Designing an antibody against a PepSY domain-containing protein

This site on a PepSY domain-containing protein from Actinomycetes poses a mixed chemical problem. It is rich in arginines, yet acidic and aromatic side chains lie among them, so a binder must accommodate both charges while covering nonpolar surface.

Target sequence: MFGRRAWEPAIATILLVHIKRVSSDGLTPTREWSADVTRADGSVRRAKIDEPRWVTDFWPPDAGAVVKVEVDPRTGAVRFDVKNDPQLSLRGQEKLRAEQFKRSLDD

Starting antibody Fv: VH: QVELVQSGAEVKKPGESLKISCKGSGYTFTSHAIGWVRQAPGKGLEWMGEIQLAKSKIEYSPSFQGQVTISADKSISTAYLQWSSLKASDTAMYYCARPEDKKPALAYWGQGTLVTVSS VL: DIALTQPASVSGSPGQSITISCTGTSSDFEDDEFVSWYQQHPGKAPKLMIYEFSKRASGVSNRFSGSKSGNTASLTISGLQAEDEADYYCSSYIDDDEMWVFGGGTKLTVL

A model of the two together, with the target as the first chain:
């Protein structure tokens, strides 16, 4: 049951973000990212990435962002590595902004 | 209010096909997943799989992969669980369940569909 | 395979408190892998009681509480009442496998 998928780390360069569908009340968009995904062997494949399902503090990346992802080598599925990339969470964004502020005071 | 209403009880023989249904109302059907949970007589709950309608994606528990088919008809807000050839061991109560959005919890449950398979 | 482990049964007298455990392996309860608890009376569908380890679902009595320590989630029922007699299941979503898992269930008897 556990470990059915062996997720491998990779890097995604975000190309675009689009609304895949919107709920019938118009209030709940479902986003999909198109990205070039670079694996550890240097190979690059274009892939689509869905919004993380249960992450409440997810910070959606914009086009041009370079973010950490994971790839299931059996299916080619790609997911955001929110746990290990501070760009992808609100808490991570707050830490990055706090570090930038500290550095600006030292300048 | 969110409601999940399932089709009625079924009595079947081994080898017959079956398709049971779960109709969702009171919410935007296509924005939420519908999962299926089996409970054999006197036994515990087993997650069988789900359809994530917003992503057009179906996930199966390894125990049920290839044993059942999960599908939906978005035009009538209905999810389905289907067997091509029933076995006596498929005798169980089958529930549909829907999680909350962004909350990993099965907040809404259908009333259950009892399937009895006997020779 | 690794599953959520619950005791088969627990019992208590009216007015007492009881705790039902739900233990995974050391790898089951990552910070983003939440446990929920369900109550099931005979012949009825399960009812969500607790989500995200410790949050009560709408309309659930504050006699029900949940907690986590390490790889064990716990459901505590205080002030036991006869209607609390039911089967209780824990469940978690396993992010790496994109699937739900249920514990084996615990029959609570109120004596």
């Amino acid at each position: 049951m556990f470990g059915r998928r062996a997720w491998e780390p990779a890097i995604a360069t975000i190309l675009l973000v689009h609304i895949k569908r919107v709920s019938s009340d118009g209030l709940t968009p479902t986003r999909e990212w198109s990205a070039d995904v670079t694996r550890a062997d240097g190979s690059v494949r274009r892939a689509k990435i869905d919004e993380p399902r249960w992450v409440t503090d997810f910070w959606p990346p914009d086009a041009g962002a370079v973010v950490k992802v994971e790839v299931d080598p059996r299916t080619g599925a790609v997911r955001f590595d929110v746990k290990n990339d501070p760009q992808l969470s609100l808490r991570g964004q707050e830490k990055l902004r706090a570090e930038q502020f500290k550095r600006s005071l030292d300048d | 209010q969110v409601e999940l209403v399932q089709s009625g009880a079924e009595v079947k023989k081994p080898g017959e096909s079956l398709k049971i249904s779960c109709k969702g109302s009171g919410y935007t059907f296509t924005s939420h997943a519908i999962g299926w949970v089996r409970q054999a007589p006197g036994k515990g709950l087993e997650w069988m799989g789900e359809i994530q309608l917003a992503k057009s994606k179906i996930e199966y528990s390894p125990s049920f992969q290839g044993q059942v088919t999960i599908s939906a008809d978005k035009s009538i807000s209905t999810a389905y669980l289907q067997w091509s050839s029933l076995k006596a061991s498929d005798t169980a109560m089958y529930y549909c369940a829907r999680p909350e959005d962004k909350k990993p919890a099965l907040a809404y449950w259908g009333q259950g569909t009892l399937v009895t398979v006997s020779s | 395979d690794i599953a959520l482990t619950q005791p088969a049964s627990v019992s208590g007298s009216p007015g007492q408190s009881i705790t039902i455990s739900c233990t995974g392996t050391s790898s089951d309860f990552e910070d983003d892998e939440f446990v929920s608890w369900y109550q099931q009376h005979p012949g009825k569908a399960p009812k969500l009681m607790i989500y995200e380890f410790s949050k009560r679902a709408s309309g659930v009595s504050n006699r029900f509480s949940g907690s986590k320590s390490g790889n064990t989630a716990s459901l505590t029922i205080s002030g036991l009442q006869a209607e609390d007699e039911a089967d209780y299941y824990c469940s978690s979503y396993i992010d790496d496998d994109e699937m739900w898992v249920f514990g084996g269930g615990t029959k609570l008897t109120v004596l």

Every structure and every effect on binding here is a computational prediction, not a measurement. H: and L: mark the binder's heavy and light chains, target residues have no prefix, and numbering is sequential along each chain. The parent is the best design so far.

1. Problem: H:P104, in CDR-H3, rests against W54. Does H:P104M enhance binding? Solution: No, predicted binding is about the same, and the parent stays. Methionine also touches W54, apparently adding little over proline.

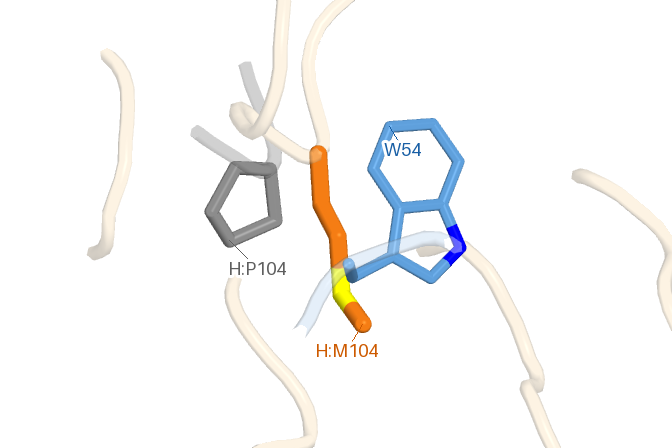
H:P104M beside W54, with the old side chain gray, the new one orange and target residues blue. Throughout, dashed lines are the polar contacts of just the one model drawn; the text goes by what most predictions agree on, which may be fewer bonds.

2. Problem: H:T28 hydrogen-bonds to S24, and L:D95 forms a salt bridge with R79. Is the candidate with H:T28S and L:D95M a better binder? Solution: No, it is predicted to be on par with the parent, which stays. The S24 contact and salt bridge disappear, while L:M95 keeps a backbone hydrogen bond to R79. Neither lost contact seems essential here.

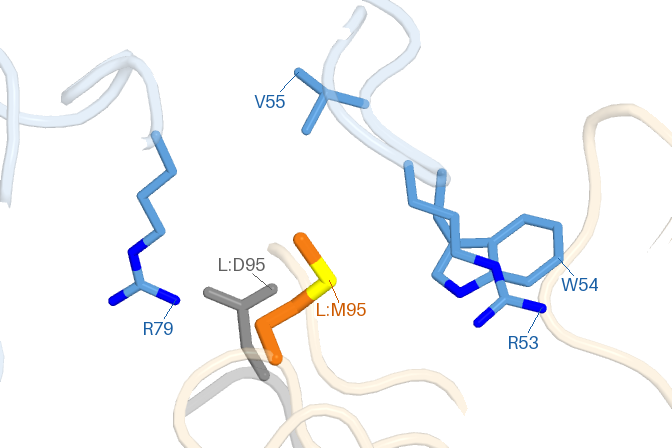
L:D95M with R53, W54, V55 and R79.

3. Problem: H:K55, in CDR-H2, touches D50 and hydrogen-bonds with K20 and E51. Is binding diminished by H:K55Y? Solution: No, predicted binding is enhanced, and this becomes the parent. Tyrosine keeps those bonds and lies against T30, D50, E51 and R53. Its broad ring probably fills this patch better than a slender lysine.

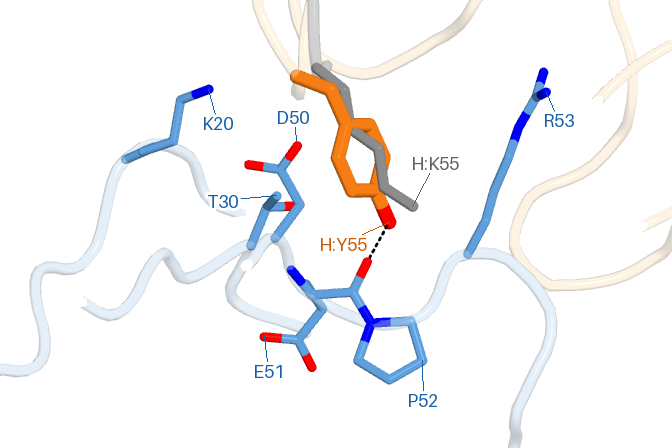
H:K55Y with K20, T30, D50, E51 and R53.

4. Problem: L:D96, in CDR-L3, contacts W7 and pairs with R79. Does L:D96Y enhance binding? Solution: No, modelled binding is essentially unaltered, so the parent stays. Tyrosine retains the W7 contacts, and L:E98 picks up R79, perhaps compensating for the lost salt bridge.

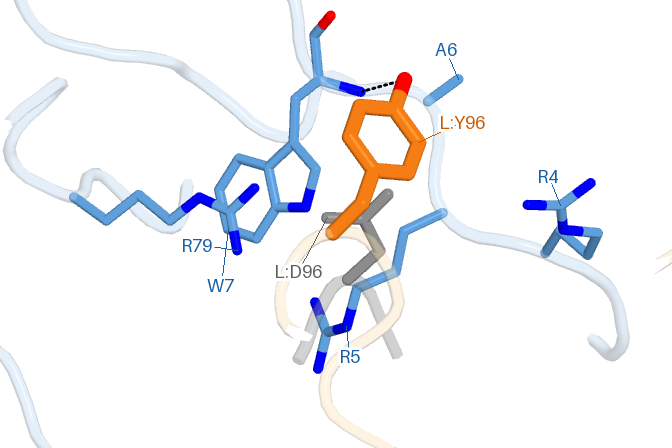
L:D96Y with R4, R5, W7 and R79.

5. Problem: H:S31, in CDR-H1, touches S23 and the V22 backbone, while L:D96 meets W7 and R79. Do H:S31D and L:D96N make a better binder? Solution: Yes, by prediction, and both carry forward. H:D31 pairs with R21 and hydrogen-bonds to the S24 backbone. L:N96 bonds to the R5 backbone, while L:D28 and L:E98 gain salt bridges to R4 and R79. Better polar matching may explain the gain, but neither substitution can claim it alone.

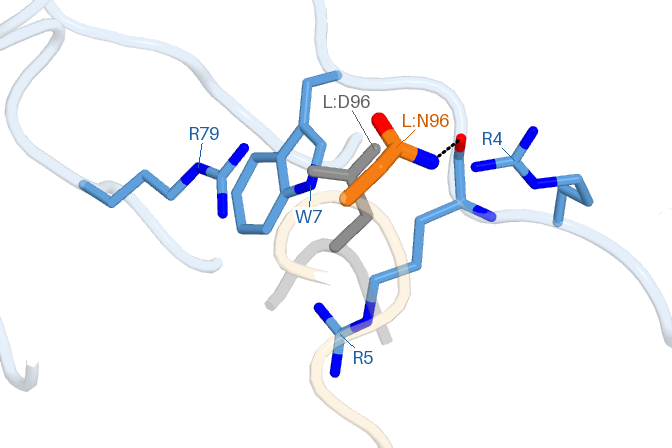
L:D96N with R4, R5, W7 and R79.

6. Problem: L:N96 hydrogen-bonds with R5 and W7. Is binding diminished by L:N96M? Solution: Yes, predicted binding falls, and asparagine stays. Methionine lies against W7 but loses the R5 backbone bond, and the L:D28 bridge to R4 also goes. Extra nonpolar contact seems a poor trade for the amide.

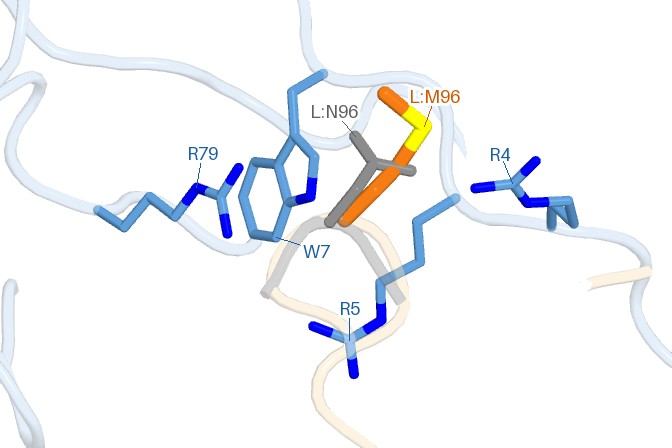
L:N96M with R4, R5, W7 and R79.

7. Problem: H:Y55 contacts the stretch from D50 to R53, and L:N96 meets R5 and W7. Does reverting both, with H:Y55K and L:N96D, enhance binding? Solution: No, it reduces computed binding. The binder shifts, and although aspartate regains R79, the ring's packing and the R5 backbone bond vanish. Either loss could matter.

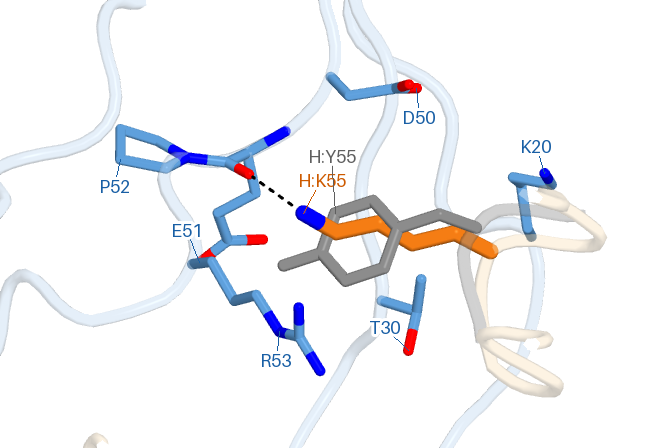
H:Y55K with K20, T30, D50, E51 and R53.

8. Problem: H:D31 pairs with R21 and contacts S23 and S24. Is the H:D31W candidate better than the parent? Solution: No, it is a poorer binder in the model. Tryptophan spreads along R21 to S24 without the salt bridge or hydrogen bond, and H:T28 lets go of S24. Bulk apparently cannot replace those polar interactions.

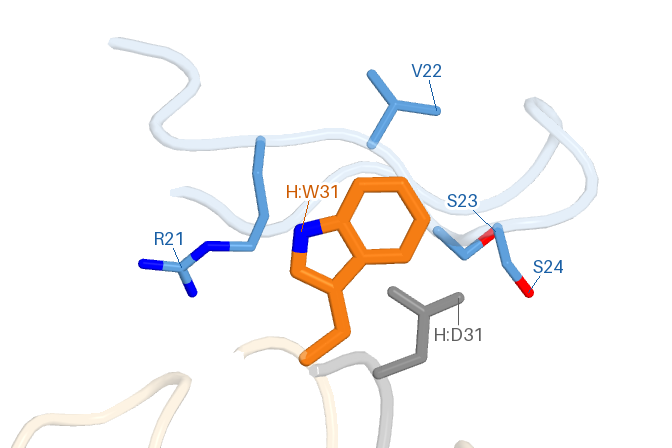
H:D31W with R21, V22, S23 and S24.

9. Problem: H:P104 touches W54, and L:N96 bonds with R5 and W7. Is binding diminished by H:P104L with L:N96G? Solution: Yes, predicted binding drops sharply. No reliable arrangement of the complex emerges, so contacts cannot explain it. Removing proline and adding glycine might loosen both loops.

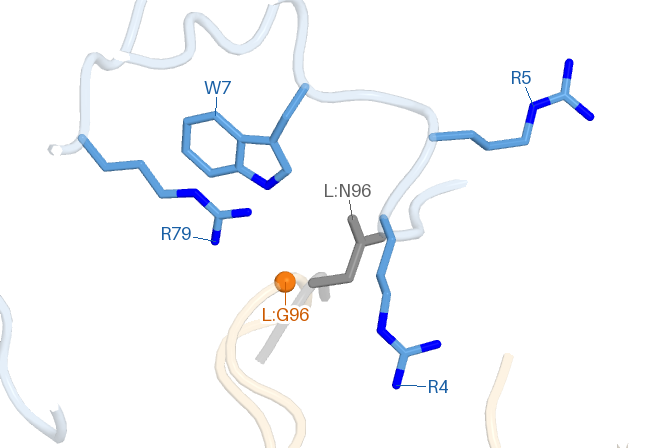
L:N96G with R4, R5, W7 and R79.

10. Problem: H:T28 bonds to S24, and H:Y55 lies against D50, E51 and R53. Do H:T28S and H:Y55D enhance binding? Solution: No, they reduce modelled binding. Serine only grazes S24, and aspartate puts negative charge near D50. Repulsion and lost ring packing are the likelier causes, since H:T28S is tolerated in candidate 2.

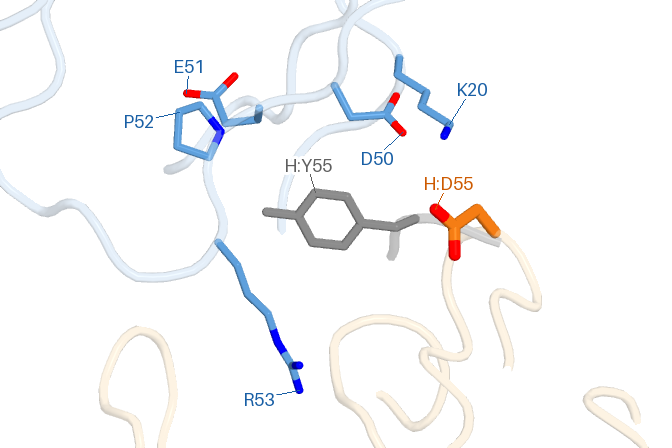
H:Y55D with K20, D50, E51 and R53.

11. Problem: H:K103, in CDR-H3, only brushes W54. Does H:K103S make a better binder? Solution: Yes, it is predicted to bind better and becomes the parent. Serine is just as marginal to W54, so contacts do not explain the gain. Shedding positive charge near an arginine-rich site may help.

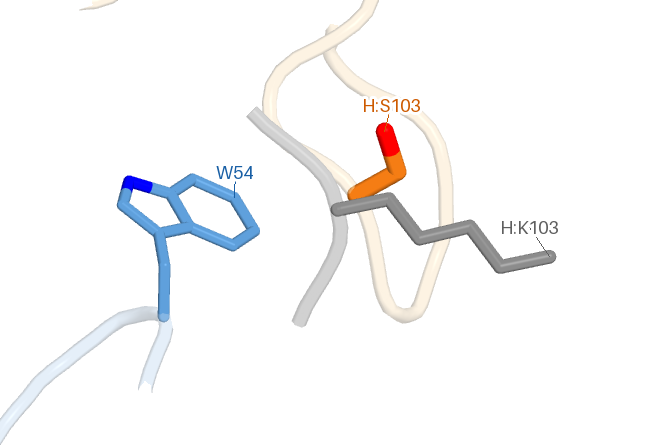
H:K103S with W54.

12. Problem: H:P99 and L:Y93 both press against W54. Is binding diminished by H:P99F with L:Y93L? Solution: Yes, the computed loss is large. Both replacements still touch W54, but L:N96 loses its bonds to R5 and W7. Reshaping the tryptophan's surroundings may disturb CDR-L3, though the two effects cannot be separated.

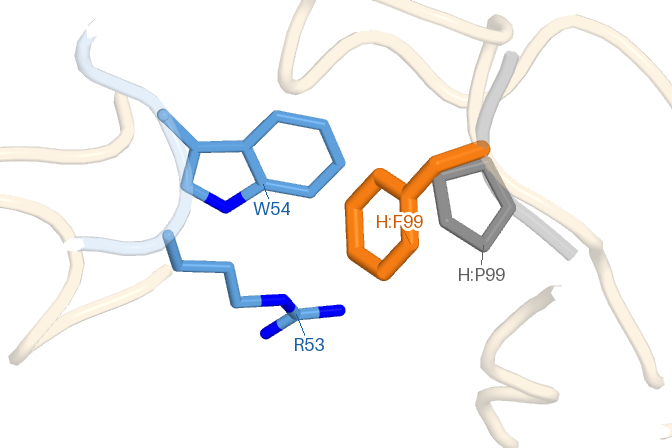
H:P99F with R53 and W54.

13. Problem: L:D97 forms a salt bridge with R4. Does L:D97E enhance binding? Solution: No, it reduces predicted binding. Glutamate touches R4 and R5 and bonds to their backbones, but the salt bridge is gone. The extra methylene probably misplaces the charge.

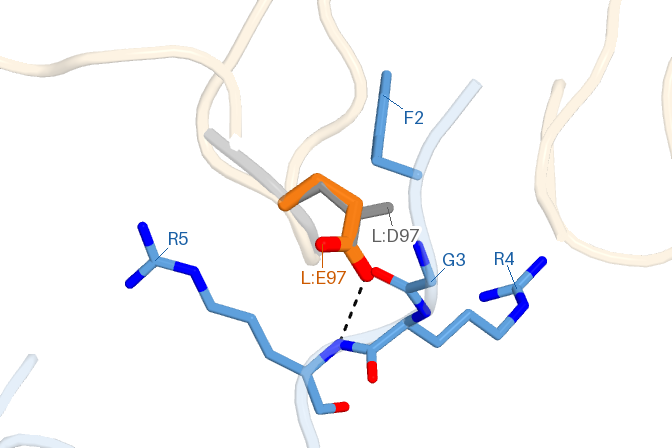
L:D97E with F2, G3, R4 and R5.

14. Problem: H:Y55 now contacts K20, T30 and E51, while L:N96 holds R5 and W7. Do H:Y55D and L:N96Y improve on the parent? Solution: No, this is expected to be a poorer binder. L:Y96 meets R4 and W7 but loses the R5 bond, and H:D55 again sits near D50. Repulsion plausibly contributes, as in candidate 10.

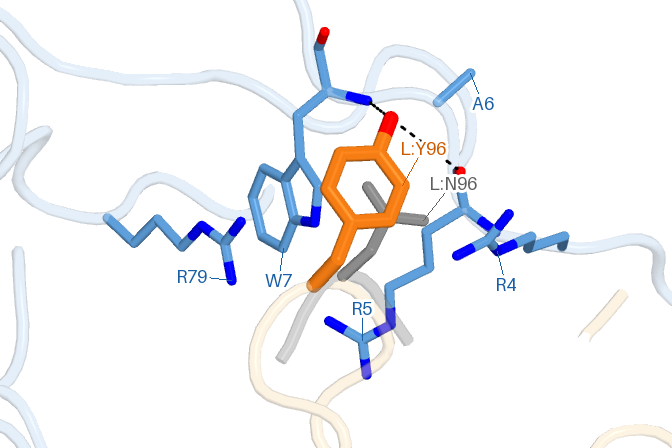
L:N96Y with R4, R5, W7 and R79.

15. Problem: H:S103 hardly reaches W54. Is binding diminished by H:S103R? Solution: Yes, modelled binding weakens, with no evident change in contacts. Serine outperforms both lysine and arginine, suggesting that a long, positive side chain is unwelcome here.

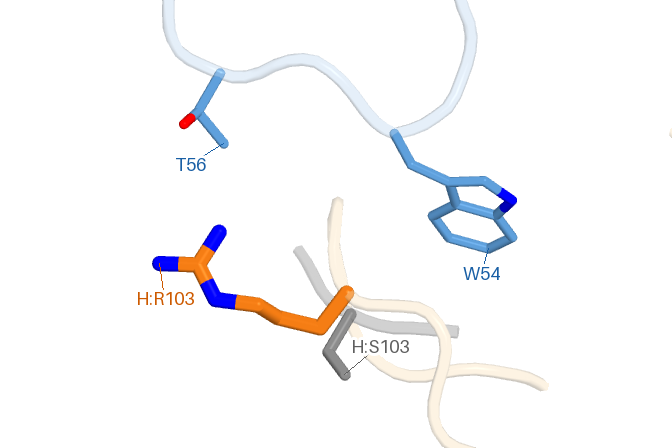
H:S103R with W54 and T56.

16. Problem: H:D31 pairs with R21, and H:E50 with R53. Do H:D31N and H:E50L enhance binding? Solution: No, they greatly reduce predicted binding. Asparagine only skims the target's S23 and T28, and leucine finds no lasting partner. Losing both salt bridges is the likely cause, with each one's share unknown.

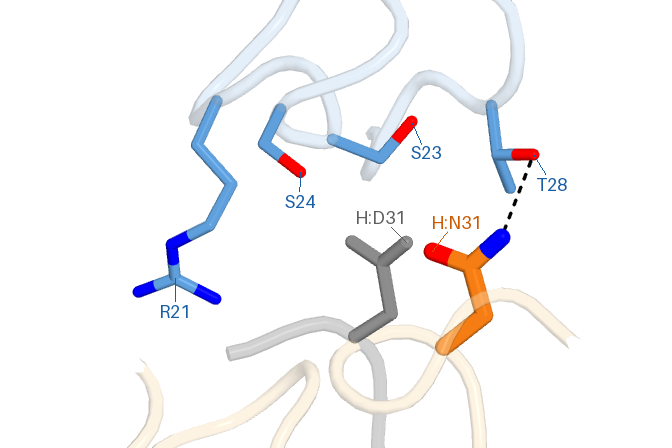
H:D31N with the target's R21, S23, S24 and T28.

The best design is candidate 11, carrying H:S31D, H:K55Y, H:K103S and L:D96N. It is predicted to bind far better than the start, with moderate confidence in the modelled interface.

Final sequence: VH: QVELVQSGAEVKKPGESLKISCKGSGYTFTDHAIGWVRQAPGKGLEWMGEIQLAYSKIEYSPSFQGQVTISADKSISTAYLQWSSLKASDTAMYYCARPEDKSPALAYWGQGTLVTVSS VL: DIALTQPASVSGSPGQSITISCTGTSSDFEDDEFVSWYQQHPGKAPKLMIYEFSKRASGVSNRFSGSKSGNTASLTISGLQAEDEADYYCSSYIDNDEMWVFGGGTKLTVL

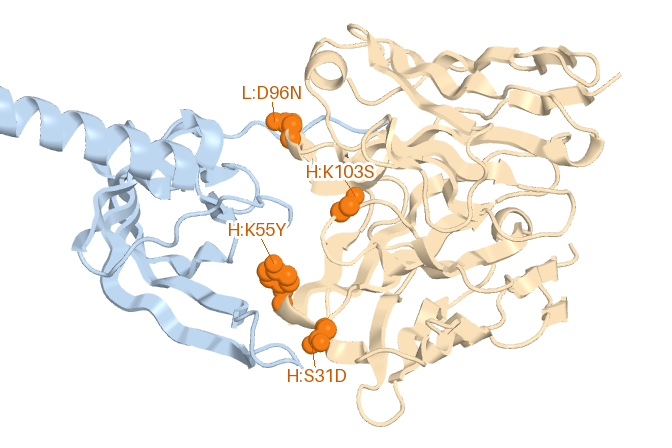
The final complex, with the target pale blue, the binder pale orange and side chains that differ from the start as orange spheres.

The predictions favor acids placed to meet the target's arginines: H:D31 at R21, the short L:D97 at R4 and, on less direct evidence, H:E50 at R53. They also favor tyrosine at H:55, against T30 and E51, an amide at L:96 to reach the R5 backbone, and a small, neutral residue at H:103. Around W54, they support keeping H:P99, H:P104 and L:Y93, although methionine is tolerated at H:104.

They argue against long, positive side chains at H:103, an acid at H:55 beside D50, and trading the polar bonds of H:D31 or L:N96 for hydrophobic bulk. Even on this arginine-rich surface, an added acid appears useful only where its position and reach suit a partner.